User: The target is a GIY-YIG domain-containing protein: MVKRYFPYKSDKAGKKFYIINNEDKKIYFGATGYEHFTEGHLDERRKLAYFSRHRNDKINDPNSSGFWSFRYLWLYPSYDQAYKKIIPILKLYHLV

The starting nanobody, numbered sequentially, is: EVQLVESGGGLVQAGGSLRLSCAASGFTSNILVMYWYRQAPGKEREWVAAIFSSGSTDYADSVKGRFTISRDNSKNTVYLQMNSLKPEDTAVYYCNVLRFGSLGLLEDYWGQGTQVTVSS

Structure prediction before any mutation:
């Protein structure tokens, strides 16, 4: 059973995760070979540099790779905490 | 309404110093990161410095060692201390704040900018 707007481990080289949107399209995010904040390293300097490069309007759009990379990989200290914070936004947009 | 007001810009000789201020009003809380950006005539706006809510800082390579970002939470103000100024630092300097809004959506606020001119 495949859930929409749920992060699955990627089947594509170079990306760590994907979600499936309401058009059944895979949206990939998280470059491999990159150490992300959520992976337990908690590197504030890397988090800050990422935020400096990606502070745009698309970070609020659940259909963008930026939304998921920002929130699932960089904003919170664990995957479980990240997804708990994402769920209310998905409900706001009636996506879940 | 949230407003950001920059001040402290001006004309200064190369090698001199300026201290920019960004006063925030209408903020309640939930600031994630505060930035300084700059834009020279005919160029794209570029990131200069950032300070995270935790106090962690980072700088563009072109300003490392010369510029220091800081904040005063009691005055709701962020500062940019600019030392050893060069003509290539001439630009309009902008304050930018990224904060959490409702349900964890992110809100992005910009000031109007303050001019810094460094003469040779």
């Amino acid at each position: 059973m495949v859930k929409r707007y749920f992060p699955y481990k990627s089947d594509k080289a170079g990306k760590k995760f994907y979600i499936i949107n309401n058009e059944d399209k895979k949206i990939y995010f998280g470059a491999t070979g990159y150490e992300h904040f959520t992976e337990g390293h908690l590197d504030e300097r890397r988090k800050l540099a990422y935020f400096s490069r990606h502070r745009n309007d698309k970070i609020n759009d659940p259909n963008s790779s930026g939304f998921w990379s920002f929130r699932y990989l960089w904003l919170y200290p664990s995957y479980d905490q990240a997804y708990k914070k994402i769920i209310p936004i998905l409900k706001l947009y009636h996506l879940v | 309404e949230v407003q950001l007001v920059e001040s402290g810009g001006g004309l200064v000789q190369a090698g001199g110093s300026l201290r920019l201020s960004c006063a925030a009003s209408g903020f309640t809380s939930n600031i994630l990161v505060m930035y300084w950006y700059r834009q020279a005539p005919g160029k794209e706006r570029e990131w200069v410095a950032a300070i995270f809510s935790s106090g962690s800082t980072d700088y563009a390579d072109s300003v490392k060692g010369r510029f220091t970002i800081s904040r005063d939470n009691s005055k709701n103000t962020v500062y940019l201390q600019m030392n050893s100024l060069k003509p290539e630092d001439t630009a309009v300097y902008y304050c930018n704040v990224l904060r959490f809004g409702s349900l964890g959506l992110l809100e992005d606020y910009w000031g109007q900018g303050t001019q810094v001119t460094v003469s040779s």

Reply: All structures and binding changes here are computed predictions, with nothing measured at the bench.

User: What happens with the binder's CDR3 mutations leucine 106 to isoleucine and aspartate 108 to serine? Leu106 rests against target Ile59 and Phe70, its backbone hydrogen-bonded to Asn60, and Asp108 forms a salt bridge with target Arg55.

Reply: Predicted binding is about the same, so the starting design remains the incumbent, the best so far. Ile106 loses Phe70 and Ser108 finds no lasting partner, suggesting that neither contact is essential here.

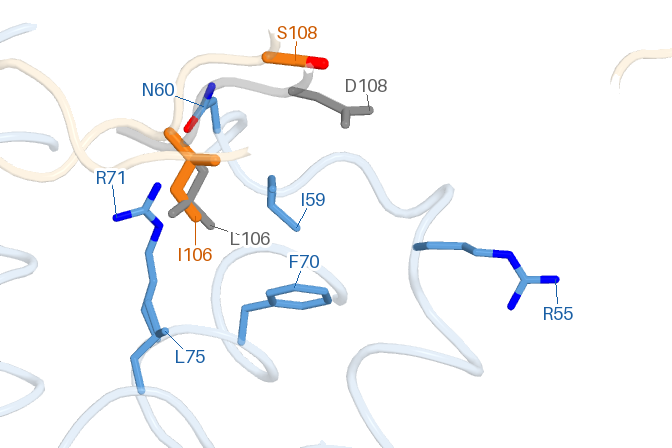
Leucine 106 to isoleucine and aspartate 108 to serine near Arg55, Ile59 and Phe70, with old side chains gray, new ones orange and target residues blue. Throughout, dashed lines are the polar contacts of just the one model drawn; only those that persist from model to model count as bonds in the text.

User: And leucine 103 to phenylalanine with leucine 106 to tyrosine? Leu103, also in CDR3, touches target Leu92.

Reply: This step makes predicted binding much weaker, and no reliable complex emerges. The rings may be too bulky, though either mutation could be responsible.

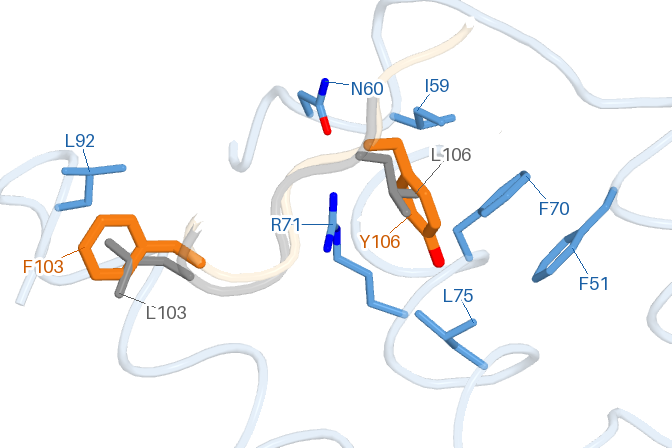
Leucine 103 to phenylalanine and leucine 106 to tyrosine, with target Ile59, Phe70 and Leu92.

User: What about leucine 32 to alanine with leucine 106 to arginine? Leu32, in CDR1, lies against target Phe51 and Leu75.

Reply: Predicted binding is far weaker, with the nanobody's placement uncertain. Alanine removes hydrophobic surface and arginine brings positive charge near target Arg55 and Arg71; either could hurt.

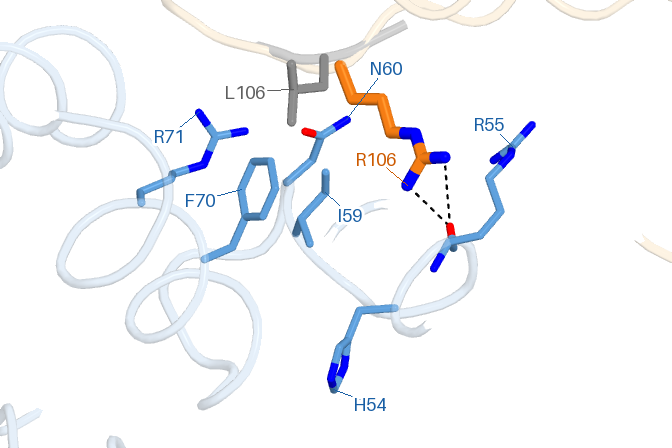
Leucine 106 to arginine, with target Arg55, Ile59, Phe70 and Arg71.

User: Asn96 in CDR3 only grazes target Arg55. How does asparagine 96 to alanine fare?

Reply: It leaves predicted binding essentially unchanged. Alanine grazes Arg55 too, so the amide was probably contributing little.

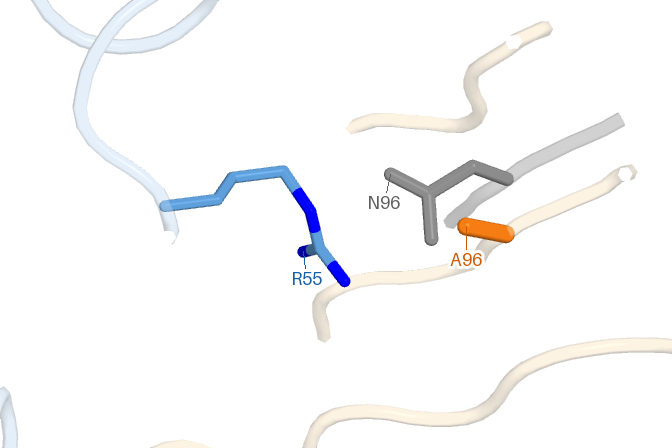
Asparagine 96 to alanine beside target Arg55.

User: Take tyrosine 35 to aspartate with leucine 105 to tyrosine. Tyr35 in CDR1 hydrogen-bonds to the target's Phe51 backbone and leans on Ser52 and Arg55. Leu105 in CDR3 meets target Asn60 and Ile89.

Reply: The result is much weaker predicted binding and no dependable docking. Aspartate may be too short to replace the ring, or the new tyrosine may crowd Ile89.

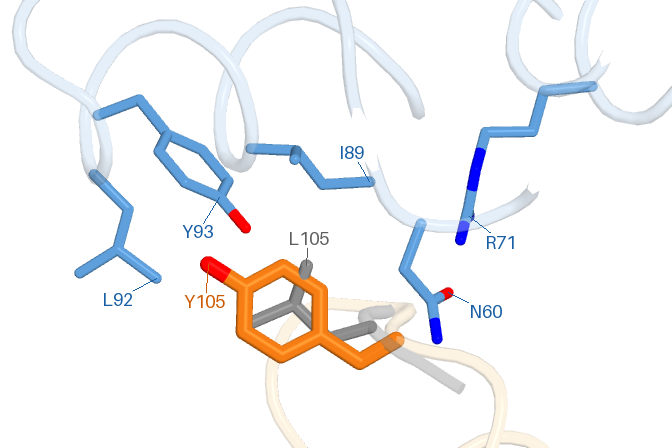
Leucine 105 to tyrosine, with target Asn60, Ile89 and Leu92.

User: What about tyrosine 35 to glutamate with threonine 57 to tryptophan? Thr57 in CDR2 just brushes target Leu48.

Reply: Predicted binding holds about level. Glu35 forms a salt bridge with target Arg55, and Trp57 lies against Arg45. These contacts may offset the lost tyrosine, but the incumbent stays.

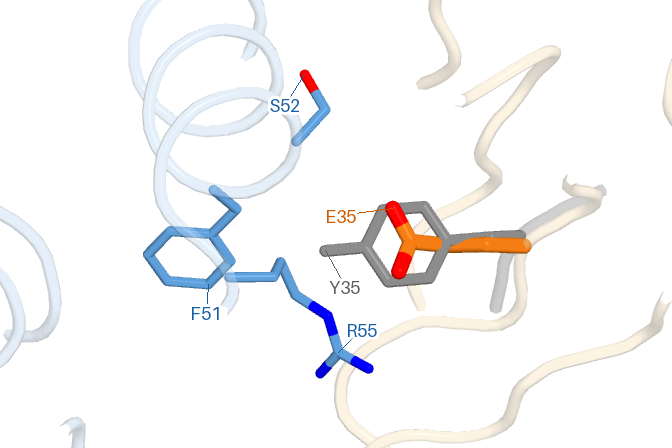
Tyrosine 35 to glutamate, with target Phe51, Ser52 and Arg55.

User: And threonine 57 to valine, at that same marginal contact?

Reply: There is no real change in predicted binding. The similarly sized valine also just brushes target Leu48, and a new contact between binder Leu32 and target Phe70 brings no evident benefit.

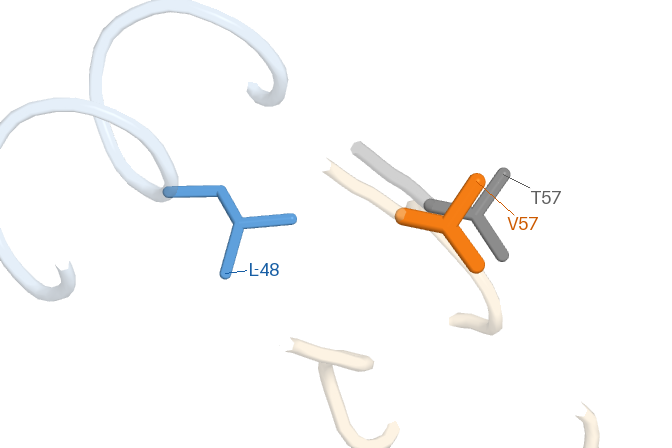
Threonine 57 to valine beside target Leu48.

User: Ala50 and Asp58 in CDR2 both touch target Leu48. What do alanine 50 to aspartate and aspartate 58 to proline do?

Reply: They make predicted binding weaker. Both positions lose Leu48, Asp50 scarcely reaches target Ser52, and binder Phe52 loses target Lys47. Uncovering Leu48 is a plausible cause, whether through the added charge or proline's backbone constraint.

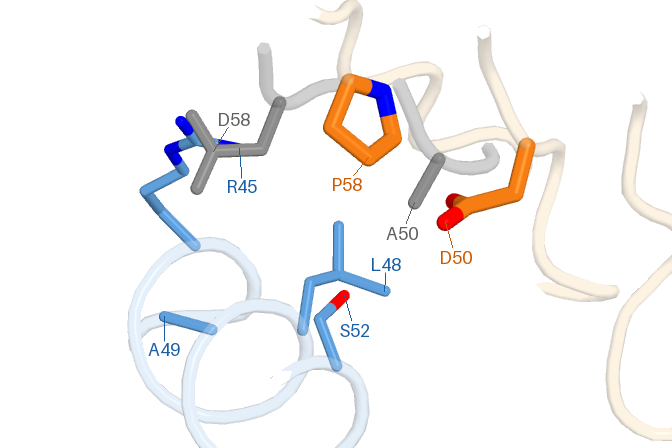
Alanine 50 to aspartate and aspartate 58 to proline, with target Leu48 and Ser52.

User: How about serine 54 to glutamine with aspartate 58 to glutamate? Ser54 in CDR2 hydrogen-bonds to target Glu44, while Asp58 touches Leu48.

Reply: Predicted binding stays roughly where it was. The longer Glu58 keeps Leu48 and adds a salt bridge to target Arg45, but Gln54 loses the hydrogen bond. Gain and loss may cancel.

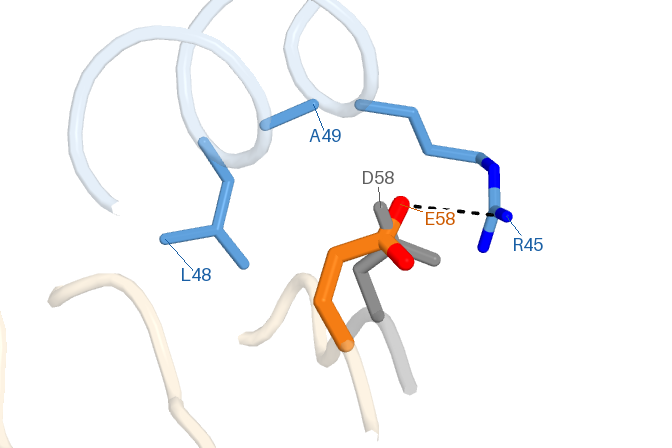
Aspartate 58 to glutamate, with target Arg45 and Leu48.

User: What of phenylalanine 52 to leucine with asparagine 96 to serine? Phe52 in CDR2 sits against target Lys47, Leu48 and Phe51, and Asn96 grazes Arg55.

Reply: Predicted binding is stronger, and this design becomes the incumbent. Leu52 keeps Leu48 and Phe51 while trading Lys47 for Glu44, and Ser96 hydrogen-bonds to Arg55. A closer fit on the helix, the new bond, or both could explain it.

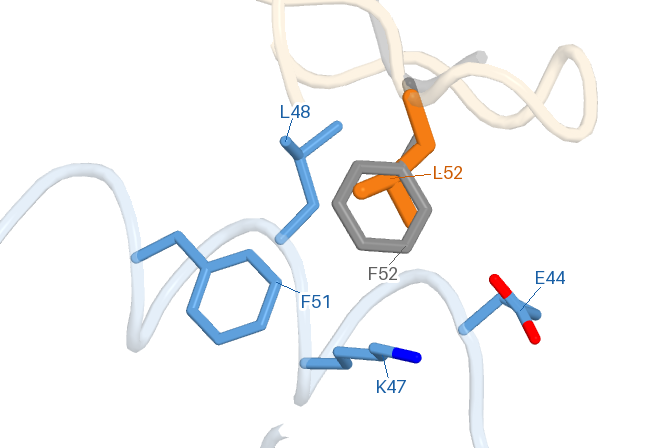
Phenylalanine 52 to leucine, with target Glu44, Lys47, Leu48 and Phe51.

User: Leu32 still touches target Phe51 and Leu75. What does leucine 32 to phenylalanine do?

Reply: Predicted binding comes out weaker. The ring adds target Lys47 and Phe70, but binder Tyr35 loses its hydrogen bond, Leu52 loses target Phe51, and Leu106 loses target Arg71. The extra bulk seems to displace its neighbours.

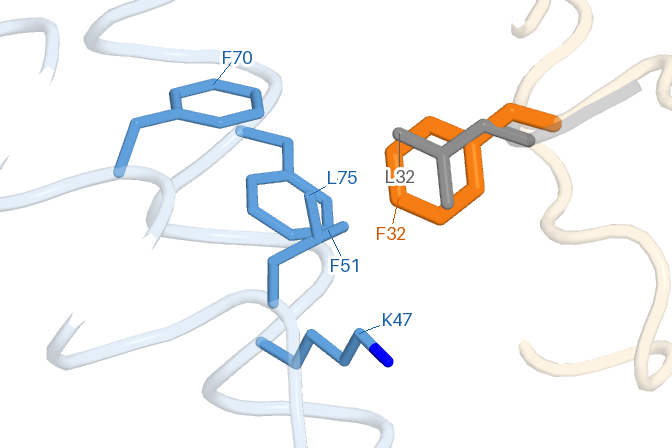
Leucine 32 to phenylalanine, with target Lys47, Phe51, Phe70 and Leu75.

User: And serine 54 to glycine with leucine 98 to isoleucine? Ser54 bonds to target Glu44, and Leu98 in CDR3 touches target Ile59.

Reply: The pair gives weaker predicted binding. Gly54 has no stable contact, and Ile98 shifts to target Arg55. Binder Val33 also loses target Leu48, and framework Tyr37 its hydrogen bond to Arg55. Losing the Glu44 bond was tolerated earlier, so glycine's flexibility or isoleucine's shape may matter more.

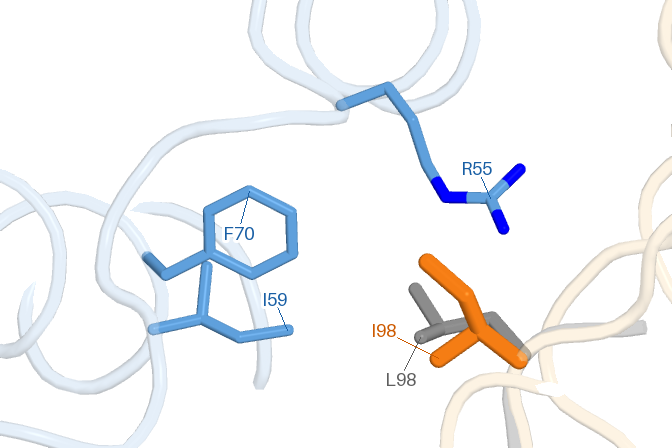
Leucine 98 to isoleucine, with target Arg55, Ile59 and Phe70.

User: What about tyrosine 35 to leucine with leucine 106 to asparagine? Tyr35 contacts target Phe51, Ser52 and Arg55, while Leu106 now lies against Ile59, Phe70 and Arg71.

Reply: Predicted binding is far weaker, without a trustworthy arrangement of the chains. Leucine cannot make tyrosine's hydrogen bond, and asparagine puts a polar group on a hydrophobic patch. Their effects cannot be separated.

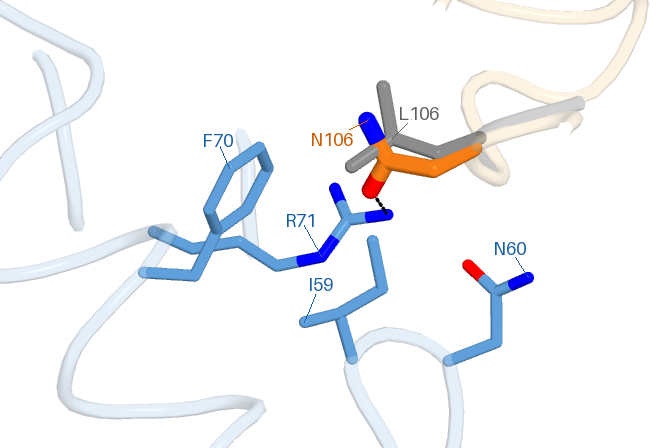
Leucine 106 to asparagine, with target Ile59, Asn60, Phe70 and Arg71.

User: Consider leucine 32 to isoleucine with leucine 105 to isoleucine. Leu32 meets target Phe51 and Leu75, and Leu105 meets Asn60, Ile89 and Leu92.

Reply: This step yields weaker predicted binding. Ile32 keeps its partners, but Ile105 loses Asn60. Binder Phe100 and Leu106 gain contacts, while Val33, Tyr37 and Leu98 lose theirs. Branching nearer the backbone may shift how the loops sit.

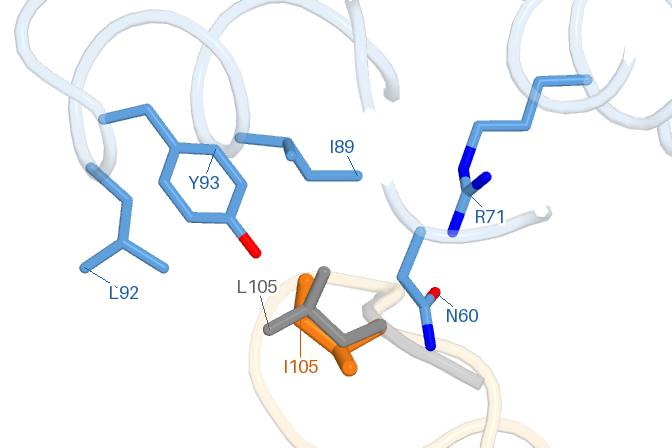
Leucine 105 to isoleucine, with target Asn60, Ile89 and Leu92.

User: And leucine 103 to glutamate with leucine 105 to asparagine? Leu103 now touches target Pro88 and Leu92, next to Leu105's patch.

Reply: Much weaker binding is predicted. Glu103 keeps only Leu92 and Asn105 only Asn60, and binder Tyr37 loses its bond to target Arg55. Stripping hydrophobic cover from the helix carrying Ile89 and Leu92 is the likely cost.

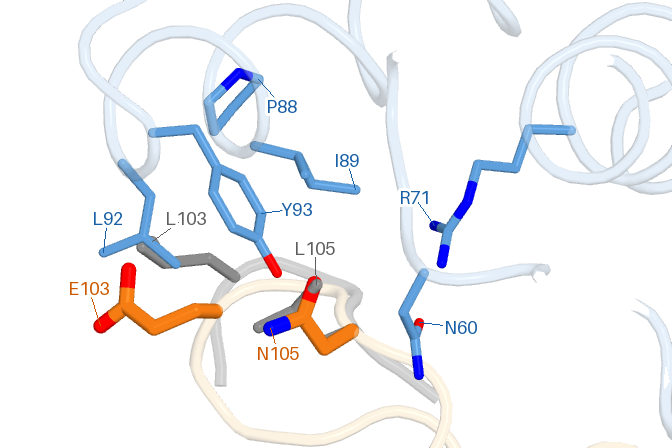
Leucine 103 to glutamate and leucine 105 to asparagine, with target Pro88, Ile89 and Leu92.

User: Ser56 in CDR2 hardly reaches target Glu44 and Leu48. What about serine 56 to valine?

Reply: Predicted binding becomes stronger, so Val56 joins the incumbent. It nestles against target Glu44 and Arg45, probably because its methyl groups suit their carbon stems. Binder Leu32 also gains target Phe70, though Tyr37 loses its bond to Arg55.

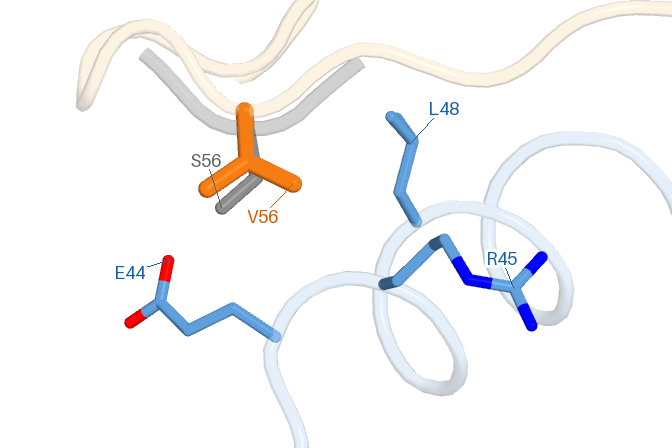
Serine 56 to valine, with target Glu44, Arg45 and Leu48.

User: What happens with leucine 103 to aspartate and aspartate 108 to serine? Leu103 touches target Pro88 and Leu92, and Asp108 pairs with Arg55.

Reply: Together they give stronger predicted binding, and both enter the incumbent. Asp103 keeps Leu92, Ser108 hydrogen-bonds to Arg55, and binder Tyr37 regains its own bond there. Binder Val33 gains target Phe51, while Leu98 loses Ile59. The contacts don't settle which mutation helps. Since position 103 accepts an acid, Asn105 looks the likelier problem two steps ago.

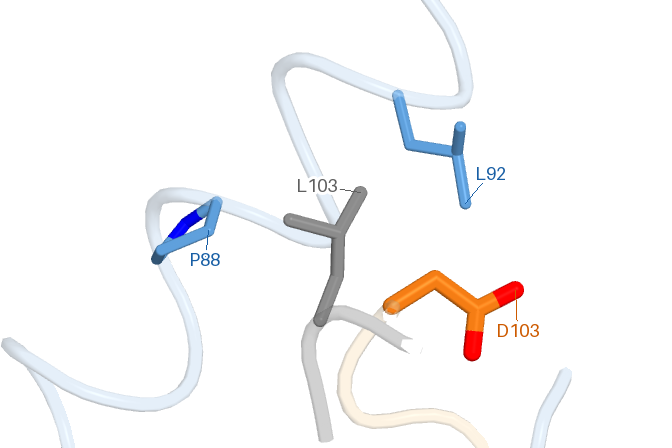
Leucine 103 to aspartate, with target Pro88 and Leu92.

User: And tyrosine 35 to glutamine alone? Tyr35 still bonds to the target's Phe51 backbone and leans on Ser52 and Arg55.

Reply: Predicted binding is much weaker. Gln35 holds no consistent contact, and binder Tyr37 and Ser96 both lose their hydrogen bonds to Arg55. Tyrosine appears to organize this cluster. Glutamate, tolerated earlier alongside Trp57, could grip Arg55 by charge, which neutral glutamine cannot.

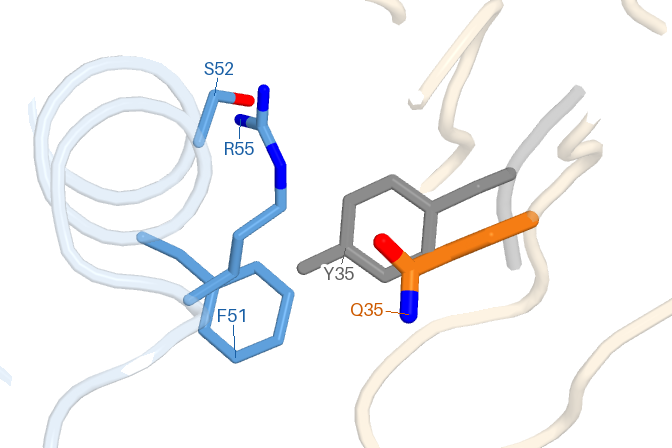
Tyrosine 35 to glutamine, with target Phe51, Ser52 and Arg55.

User: What about leucine 106 to valine? Leu106 covers target Ile59, Phe70 and Arg71, with its backbone bonded to Asn60.

Reply: Here predicted binding is weaker. Valine keeps Ile59 and the backbone bond but loses Phe70 and Arg71. Isoleucine also lost Phe70 yet was tolerated in an earlier pair, so valine's smaller size may be the difference.

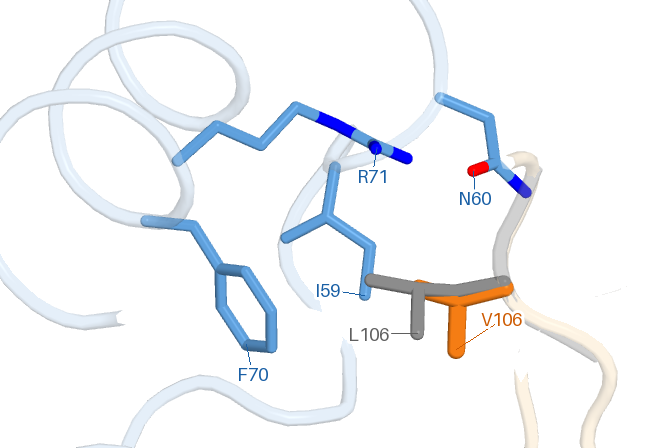
Leucine 106 to valine, with target Ile59, Asn60, Phe70 and Arg71.

User: Which design is best overall, and what does this target want?

Reply: The best carries Leu52, Val56, Ser96, Asp103 and Ser108. Its modelled interface is confident, and its predicted binding is much stronger than the starting design's.

Its sequence is: EVQLVESGGGLVQAGGSLRLSCAASGFTSNILVMYWYRQAPGKEREWVAAILSSGVTDYADSVKGRFTISRDNSKNTVYLQMNSLKPEDTAVYYCSVLRFGSDGLLESYWGQGTQVTVSS

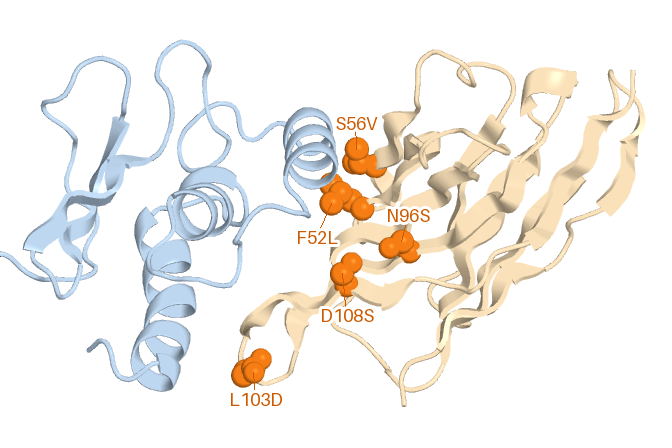
The final complex, with the target pale blue, the binder pale orange and side chains that differ from the start as orange spheres.

The predictions favor tyrosine at binder position 35, against target Phe51 and Arg55, with Tyr37, Ser96 and Ser108 offering hydrogen bonds to that arginine. They favor leucine at binder 32 for target Phe51 and Leu75, at 105 for Ile89 and Leu92, and at 106 for Ile59 and Phe70. The CDR3 backbone adds bonds to target Asn60 and Arg71.

Along the target helix from Glu44 to Phe51, modest hydrophobic side chains suit binder positions 50, 52 and 56. Position 57 is permissive, and 103 accepts aspartate.

The predictions argue against phenylalanine at 32, glutamine at 35 and valine at 106. On the less certain evidence of paired mutations, they also discourage polar or aromatic residues at 105 and 106, and changes that uncover target Leu48.